Interviewer: What chemical problem does this site on the bacterial toxin Y4kP pose for a nanobody?

Designer: Its helices and neighbouring strand mix greasy side chains with charged ones. A binder has to cover the nonpolar surface while leaving the polar groups with either water or a suitable partner.

Interviewer: The target sequence is: MKIVWSRKALGDLSAIRAYIARDNPAAARRMVLHLVETLETTLPGAPHIGRPGRIFGTREFVVTGTPYLVPYRVQNETIHLLRLYHGARRWPDAL

The starting nanobody is: EVQLVESGGGVVQPGGSLRLSCVASRITVSDLIVAWYRQTPGNQRDWLATIGTSGNTVYADSVKGRFTVSRDNAKNTVYLQMNSLRPEDTALYYCRDFIWDYWGQGTLVTVSS

The predicted pose of the binder on its target:
Amino acid sequence: MKIVWSRKALGDLSAIRAYIARDNPAAARRMVLHLVETLETTLPGAPHIGRPGRIFGTREFVVTGTPYLVPYRVQNETIHLLRLYHGARRWPDAL
Amino acid sequence: EVQLVESGGGVVQPGGSLRLSCVASRITVSDLIVAWYRQTPGNQRDWLATIGTSGNTVYADSVKGRFTVSRDNAKNTVYLQMNSLRPEDTALYYCRDFIWDYWGQGTLVTVSS
């Protein structure tokens, strides 16, 4: 199953890099590599691994070892990455 | 040292075509998310198109149907095929990688006006 990065999701990735790089450019690089690698290796093999999202028709995946939550949609055998949010406190607010 | 190098720019008449190349060195291009941008003097860089690691593509509305991005893994190269060129397509064209945040130095495209 293929992954498509929306323009907004790519913008979010760039913003994450810029934010971390202010204090630690090497950590920013490692975070970006980890986010992309995890999303592109996990979601194609398990497209329903994310929990049902707050928006109808979406799912949400938390990238292991990071505070980042990724809303996505599965349509026509394609995974559309919608956003990358910093959601470190999301679990305490769930259900 | 990782580099992206654009080439293939030049002068072309309106309605013409050009193919730009973005050659990666010291990094495998199929591991990258690569986008094409363009810039006119005094303006910000405008996003045009993106090719993901799986080869999936997304285009800006302004170039959809006229521009095609592709990748040749054997040559470690991403291409931008530009058809039906217009004077407003005159710009400096860049490729960018979102994984390592590398930019090329740009290649100039001039469409006669």

Both are numbered sequentially, with no antibody numbering scheme. How do they meet?

Designer: The structures, like every rise, fall or lack of change in affinity, are computed estimates rather than measurements. In the binder's CDR1, Ile33 rests against target Trp5, Leu10 and Val36. CDR2 reaches the target's strand, Leu10 and Glu40, while CDR3 spans its helices. Framework Trp47 meets target Arg7.

Interviewer: What does I99V do in the binder's CDR3?

Designer: Predicted affinity decreases. Ile99 lies against target Leu33 and Val36, and its backbone hydrogen-bonds to target Arg17. Valine is a carbon smaller and may fill that space less well, but the variant has no reliable pose to confirm this.

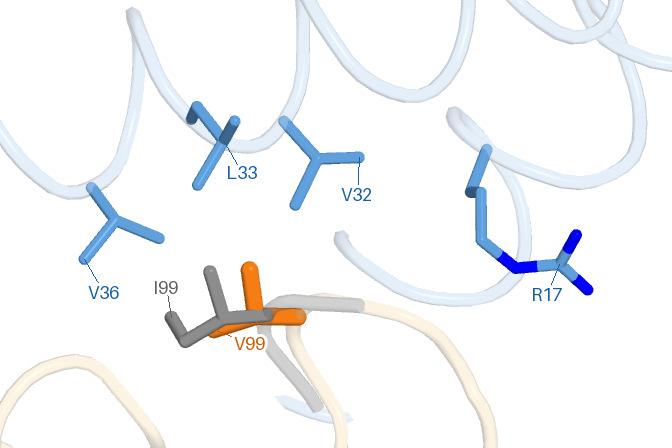
I99V is shown with the old side chain in gray, the new one in orange, and target Arg17, Val32, Leu33 and Val36 in blue. Throughout, dashed lines are the polar contacts of just the one model drawn; the text goes by what most predictions agree on, which may be fewer bonds.

Interviewer: And F98L, next door?

Designer: It also decreases predicted affinity. Phe98 contacts target Leu10 and makes a backbone hydrogen bond to Arg17. Leucine stays nonpolar but lacks the broad ring, which may matter in this arrangement; its own placement is uncertain.

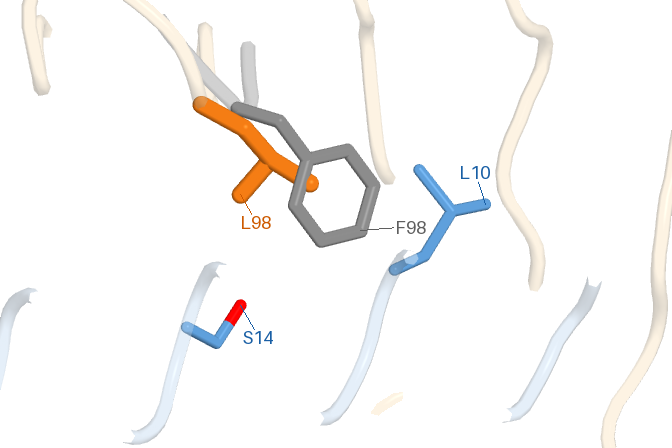
F98L is shown beside target Leu10 and Ser14.

Interviewer: What about S54T in CDR2?

Designer: Predicted affinity is essentially unchanged, so the start remains the running best. Serine grazes target Lys2 and Ile3, while threonine, with its extra methyl, only brushes Glu40. Neither seems to contribute much here.

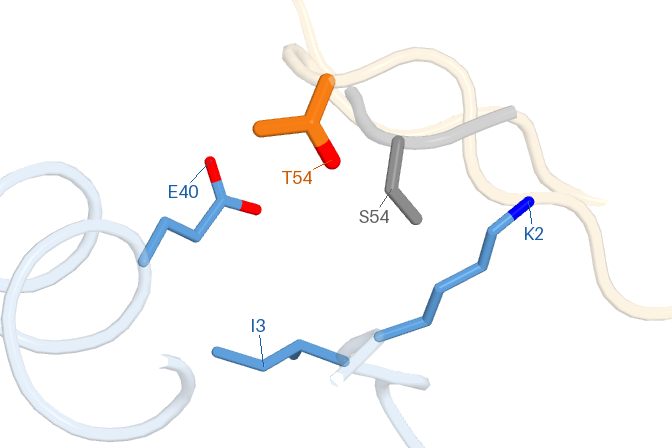
S54T appears with target Lys2, Ile3 and Glu40.

Interviewer: How does D101R in CDR3 fare?

Designer: There is a decrease in predicted affinity. Asp101 sits against target Arg17, so arginine would bring positive charge toward positive charge. Repulsion is plausible, though no dependable pose emerges.

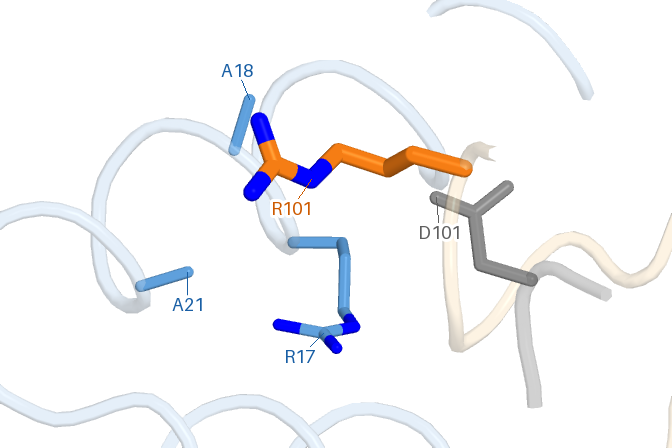
D101R is drawn with target Arg17, Ala18 and Ala21.

Interviewer: What if F98L and I99V come together?

Designer: Predicted affinity decreases, as with each alone. The pair trims the side chains that meet target Leu10, Leu33 and Val36, and the binder can no longer be placed with confidence.

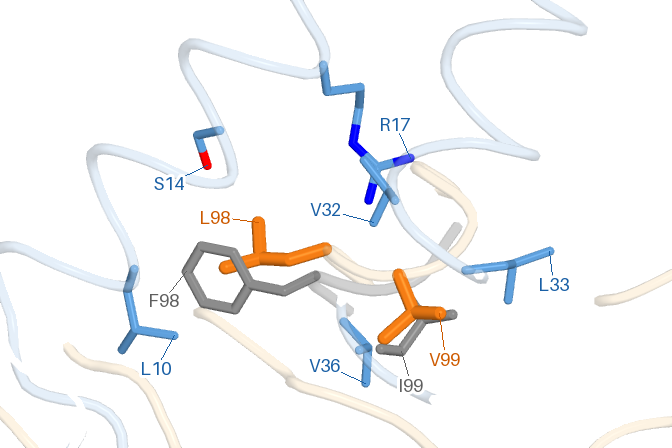
F98L and I99V appear with target Leu10, Arg17, Leu33 and Val36.

Interviewer: And F98Q?

Designer: This change decreases predicted affinity and leaves the pose unsettled. Glutamine offers a polar amide where the ring met target Leu10, probably a poor match for a hydrocarbon surface.

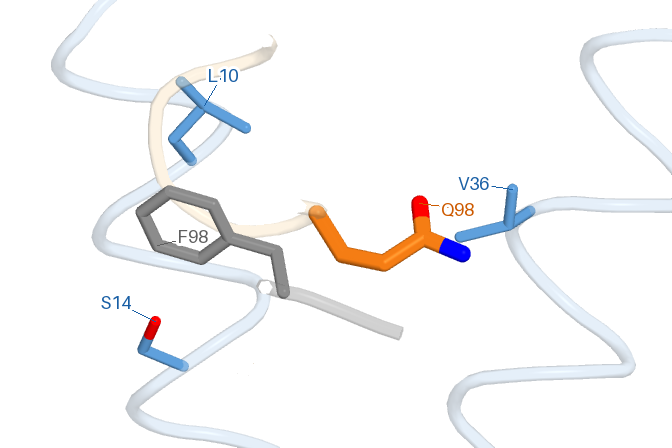
F98Q is shown near target Leu10, Ser14 and Val36.

Interviewer: What happens with F98M and W100D?

Designer: Predicted affinity decreases, with no trustworthy pose. Flexible methionine replaces the ring on target Leu10, and a small acid replaces the tryptophan covering target Arg29 and Leu33. Lost aromatic surface could explain it, but the trial cannot separate the changes.

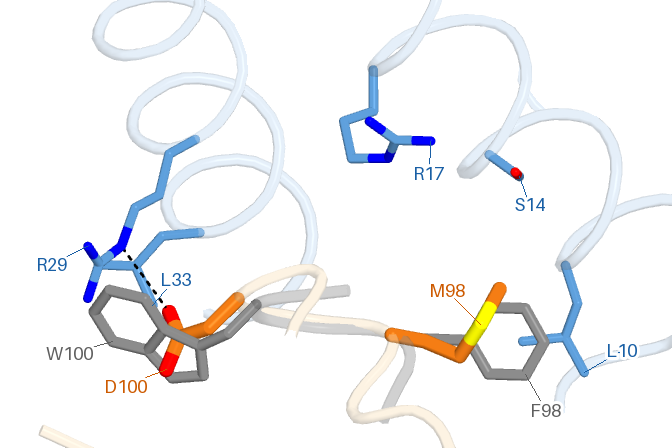
F98M and W100D are drawn with target Leu10, Arg17, Arg29 and Leu33.

Interviewer: What about G52L with S54T in CDR2?

Designer: Predicted affinity increases greatly, and this becomes the running best. Gly52 had no stable contact, whereas Leu52 lies against target Trp5, and Thr54 now settles against target Glu40. The pose shifts: binder Trp47 and Val58 reach target Leu10, and binder Asn56 hydrogen-bonds to Glu40, while binder Ile33 loses its hold on Trp5, Leu10 and Val36.

Since S54T alone was neutral, the likely driver is leucine supplying nonpolar surface where glycine had no side chain, though it may need the threonine alongside.

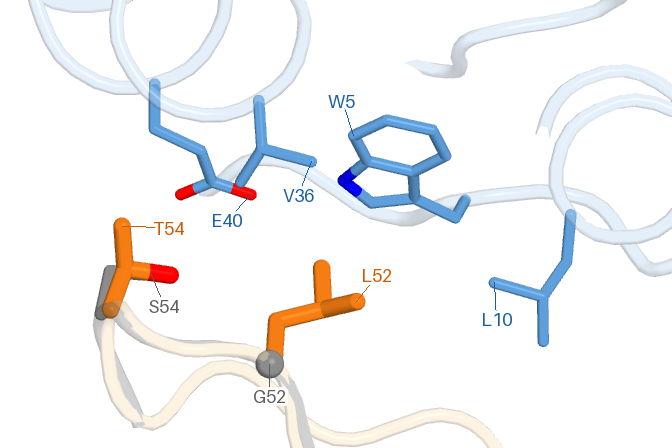
G52L and S54T appear with target Trp5, Leu10, Val36 and Glu40, the old binder laid onto the new pose.

Interviewer: From that design, what do I33T and I99L do?

Designer: They cause a large decrease in predicted affinity. Binder Ile33 only skimmed target Leu13, Val32 and Val36, and threonine makes no lasting contact. Binder Leu99 keeps target Val32 but exchanges Arg29 and Leu33 for contact and a backbone hydrogen bond with Arg17. Binder Thr53 picks up Leu33. Poorer nonpolar coverage may be the cost, from either change.

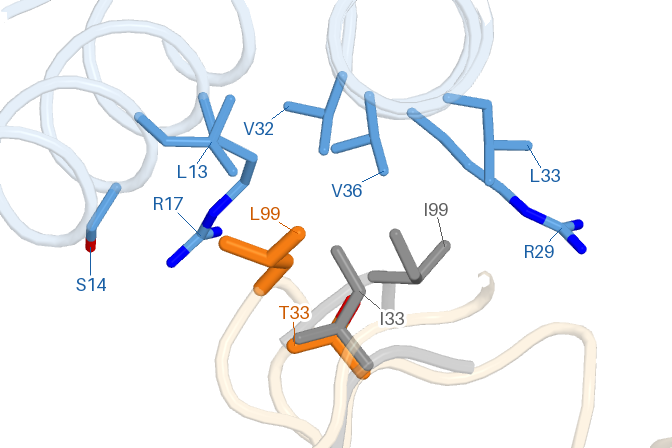
I33T and I99L are shown with target Leu13, Arg17, Arg29, Val32, Leu33 and Val36.

Interviewer: And I99V on this running best?

Designer: Here predicted affinity increases, and the change is kept. Valine gives up target Val32, retains Arg29 and Leu33, and gains a backbone hydrogen bond to Arg17. The same change hurt the starting design, so the shifted pose may favor a smaller side chain that lets the backbone approach.

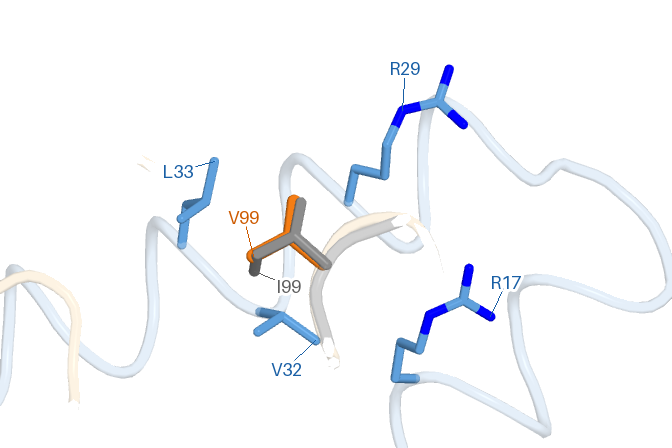
I99V is drawn among target Arg17, Arg29, Val32 and Leu33.

Interviewer: How do V99D and D101P fare?

Designer: Predicted affinity decreases. Asp99 touches target Arg17 but loses valine's backbone bond and its contacts with Arg29 and Leu33, while Pro101 lets go of Arg17. Binder Asp97 gains a salt bridge to target Arg29, and Phe98 reaches target Leu10 and Leu13, apparently without making up the difference.

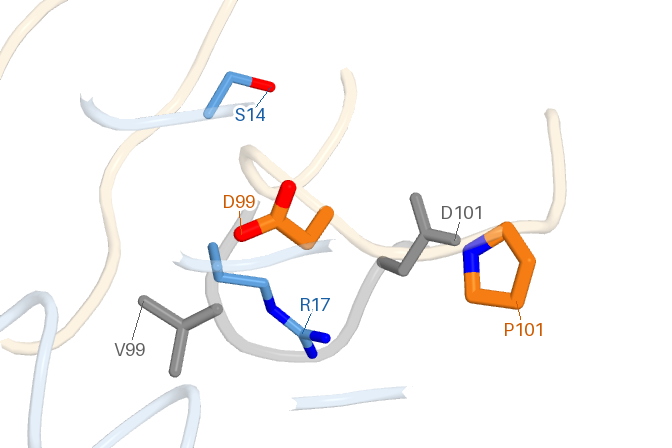
V99D and D101P appear with target Ser14 and Arg17, the old binder overlaid on the new pose.

Interviewer: What does L52D do?

Designer: Predicted affinity decreases sharply. The leucine lying on target Trp5 becomes a carboxylate, which is costly to bury and might also repel target Glu40. That is inference, since no reliable pose results.

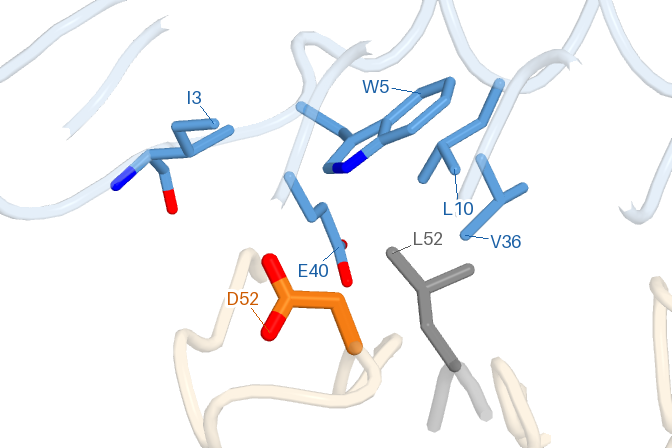
L52D is shown with target Ile3, Trp5, Leu10, Val36 and Glu40.

Interviewer: And T53I in CDR2 with R96Q in CDR3?

Designer: The pair greatly decreases predicted affinity. Ile53 presses against target Leu33 and Val36, which threonine only grazed, and Gln96 loses arginine's faint touch on target Ser14. Binder Val99 comes off Leu33, although Phe98 and Trp100 gain target Leu13 and Pro25, respectively. The contacts do not clearly explain so large a drop.

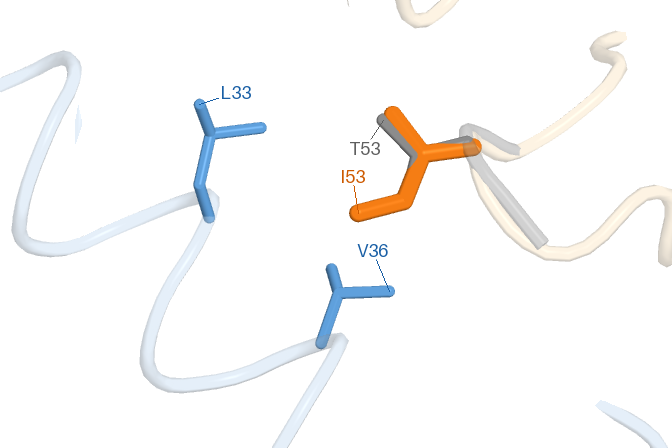
T53I is drawn beside target Leu33 and Val36.

Interviewer: What about V99A with D101N?

Designer: A steep decrease in predicted affinity follows. Ala99 touches target Arg17 without valine's backbone bond or its reach to Arg29 and Leu33, and uncharged Asn101 leaves Arg17. Binder Phe98 also loses its Arg17 bond, and Trp100 comes off Arg29. CDR3 seems less well seated, despite a new salt bridge from binder Asp97 to Arg29.

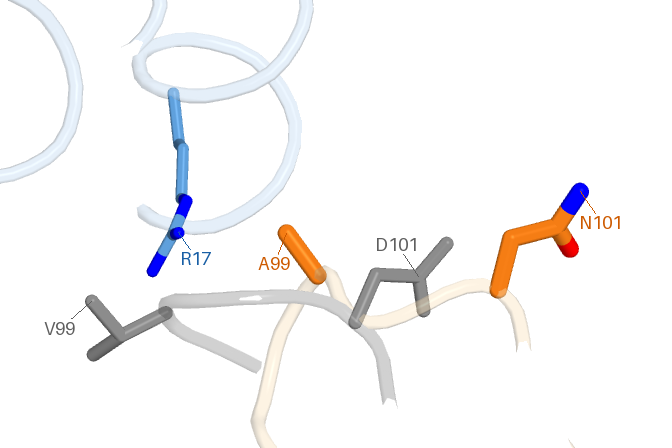
V99A and D101N appear with target Arg17, the old binder superimposed on the new pose.

Interviewer: What happens with V58N in CDR2 and F98L?

Designer: Predicted affinity increases, and both changes carry forward. Val58 touched target Trp5 and Leu10; asparagine gives up Leu10 but stays on Trp5 and hydrogen-bonds to its backbone, a natural role for an amide beside a strand. Leu98 keeps phenylalanine's contact with target Ser14 and its Arg17 bond, and adds Leu13.

Framework Asp46 also gains a salt bridge with target Arg7, and binder Leu52 extends to target Val36 and Glu40. F98L was unfavorable in the starting design, and this trial cannot say whether it now helps or is merely tolerated.

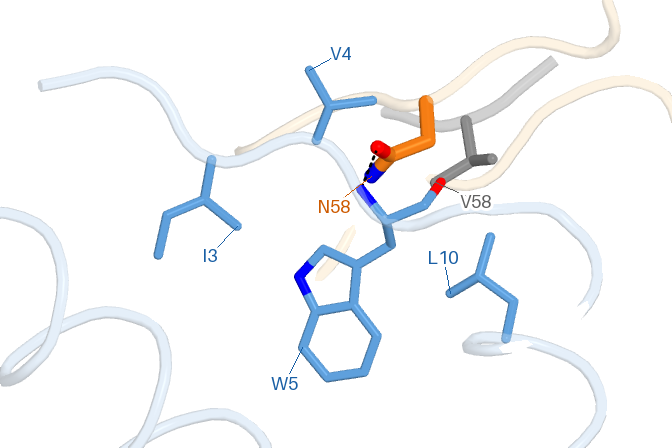
V58N is shown with target Ile3, Val4, Trp5 and Leu10.

Interviewer: From there, how do L52Y and N58Q fare?

Designer: Predicted affinity decreases greatly. Tyr52 keeps target Trp5 but loses Val36 and Glu40, and Gln58 moves to target Val4, losing the Trp5 backbone bond. Binder Thr57 gains a backbone bond to target Lys2, but the framework contacts with Arg7 and Leu10 disappear. One or both larger side chains may push the surfaces out of register.

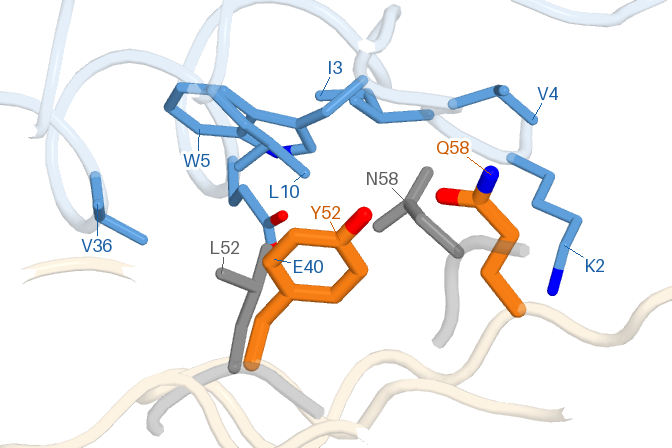
L52Y and N58Q are drawn with target Lys2, Val4, Trp5, Leu10, Val36 and Glu40.

Interviewer: And I33L with R96P?

Designer: The decrease in predicted affinity is large. Binder position 33 skims target Leu13, Val32 and Val36 with either side chain. Arg96, however, hydrogen-bonds to target Ser14 in the running best, and proline loses that. Binder Leu98 lets go of Ser14 and Arg17, and the salt bridge to target Arg7 breaks. Proline may distort CDR3, though its effect is not isolated.

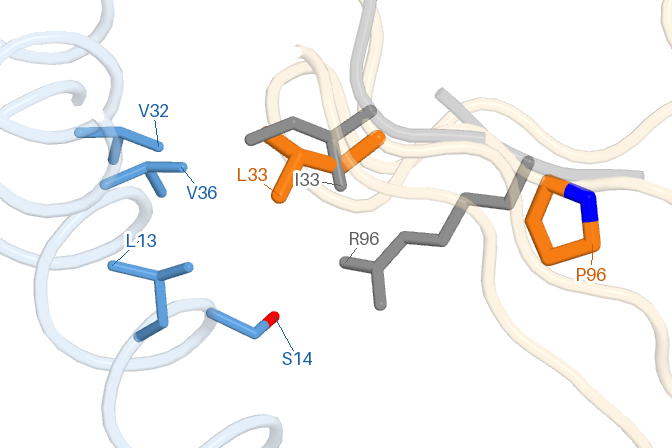
I33L and R96P appear with target Leu13, Ser14, Val32 and Val36.

Interviewer: What do N58E and L98A do?

Designer: They sharply decrease predicted affinity, and the pose becomes uncertain. Glutamate is longer than the asparagine at target Trp5 and lacks its hydrogen-bond donor, while alanine removes most of the side chain meeting target Leu13 and Ser14. Either could be responsible.

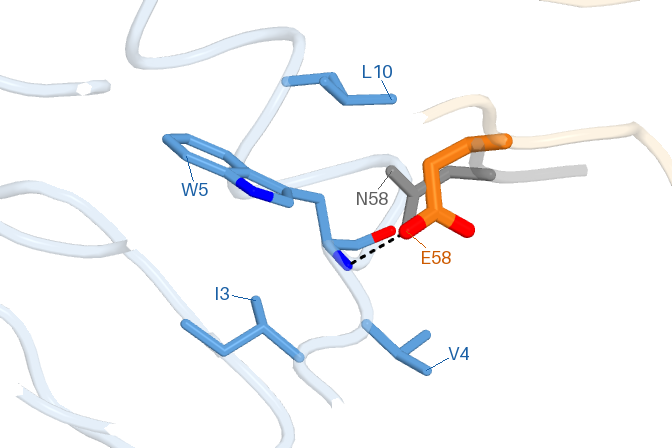
N58E is shown near target Ile3, Val4, Trp5 and Leu10.

Interviewer: What about N56D in CDR2 with W100F?

Designer: Predicted affinity decreases by a wide margin. Asn56 hydrogen-bonded to target Glu40 and the Ile3 backbone; aspartate loses those bonds and sets a negative charge beside Glu40. Phe100 still meets target Arg29, but binder residues 98 to 100 lose their backbone bonds to Arg17, even as binder Asp101 gains a salt bridge to it. Repulsion and a rearranged CDR3 may both contribute.

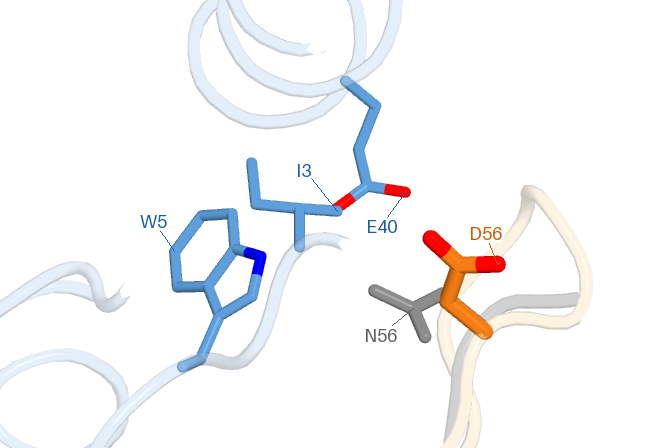
N56D is drawn with target Ile3, Trp5 and Glu40.

Interviewer: Which design is best overall?

Designer: The one carrying G52L, S54T, V58N, F98L and I99V, with a confidently modelled interface and predicted affinity far above the start. Its sequence is: EVQLVESGGGVVQPGGSLRLSCVASRITVSDLIVAWYRQTPGNQRDWLATILTTGNTNYADSVKGRFTVSRDNAKNTVYLQMNSLRPEDTALYYCRDLVWDYWGQGTLVTVSS

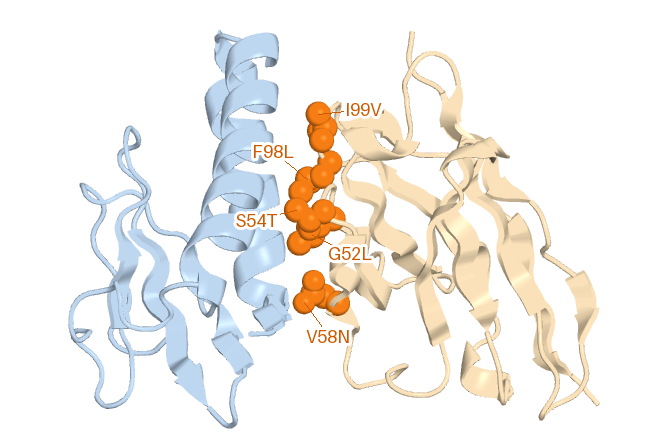
The whole complex shows the target in pale blue and the binder in pale orange, with side chains that differ from the start as orange spheres.

Interviewer: So what does this target want from a binder?

Designer: In CDR2, the predictions favor a medium-sized nonpolar side chain, leucine, at position 52 against target Trp5 and Val36. Around it they favor short, neutral hydrogen-bonding residues: Thr54 and Asn56 for target Glu40, and Asn56 and Asn58 for the strand's backbone. Framework Asp46 and Trp47 meet target Arg7, and Trp47 and Thr50 cover target Leu10.

In CDR3, they favor Leu98, Val99 and Trp100 lying against the helices with their backbone bonded to target Arg17, flanked by Arg96 at target Ser14 and Asp101 beside Arg17. The preferred sizes at 98 and 99 appear to depend on the rest of the interface.

The predictions disfavor an acid at binder position 52 and, in the starting design, arginine at 101 or glutamine at 98. Less certainly, because these changes came in pairs, they disfavor acids at 56, 58, 99 and 100, extra bulk at 52 or 58, alanine at 98 or 99, and proline at 96 or 101.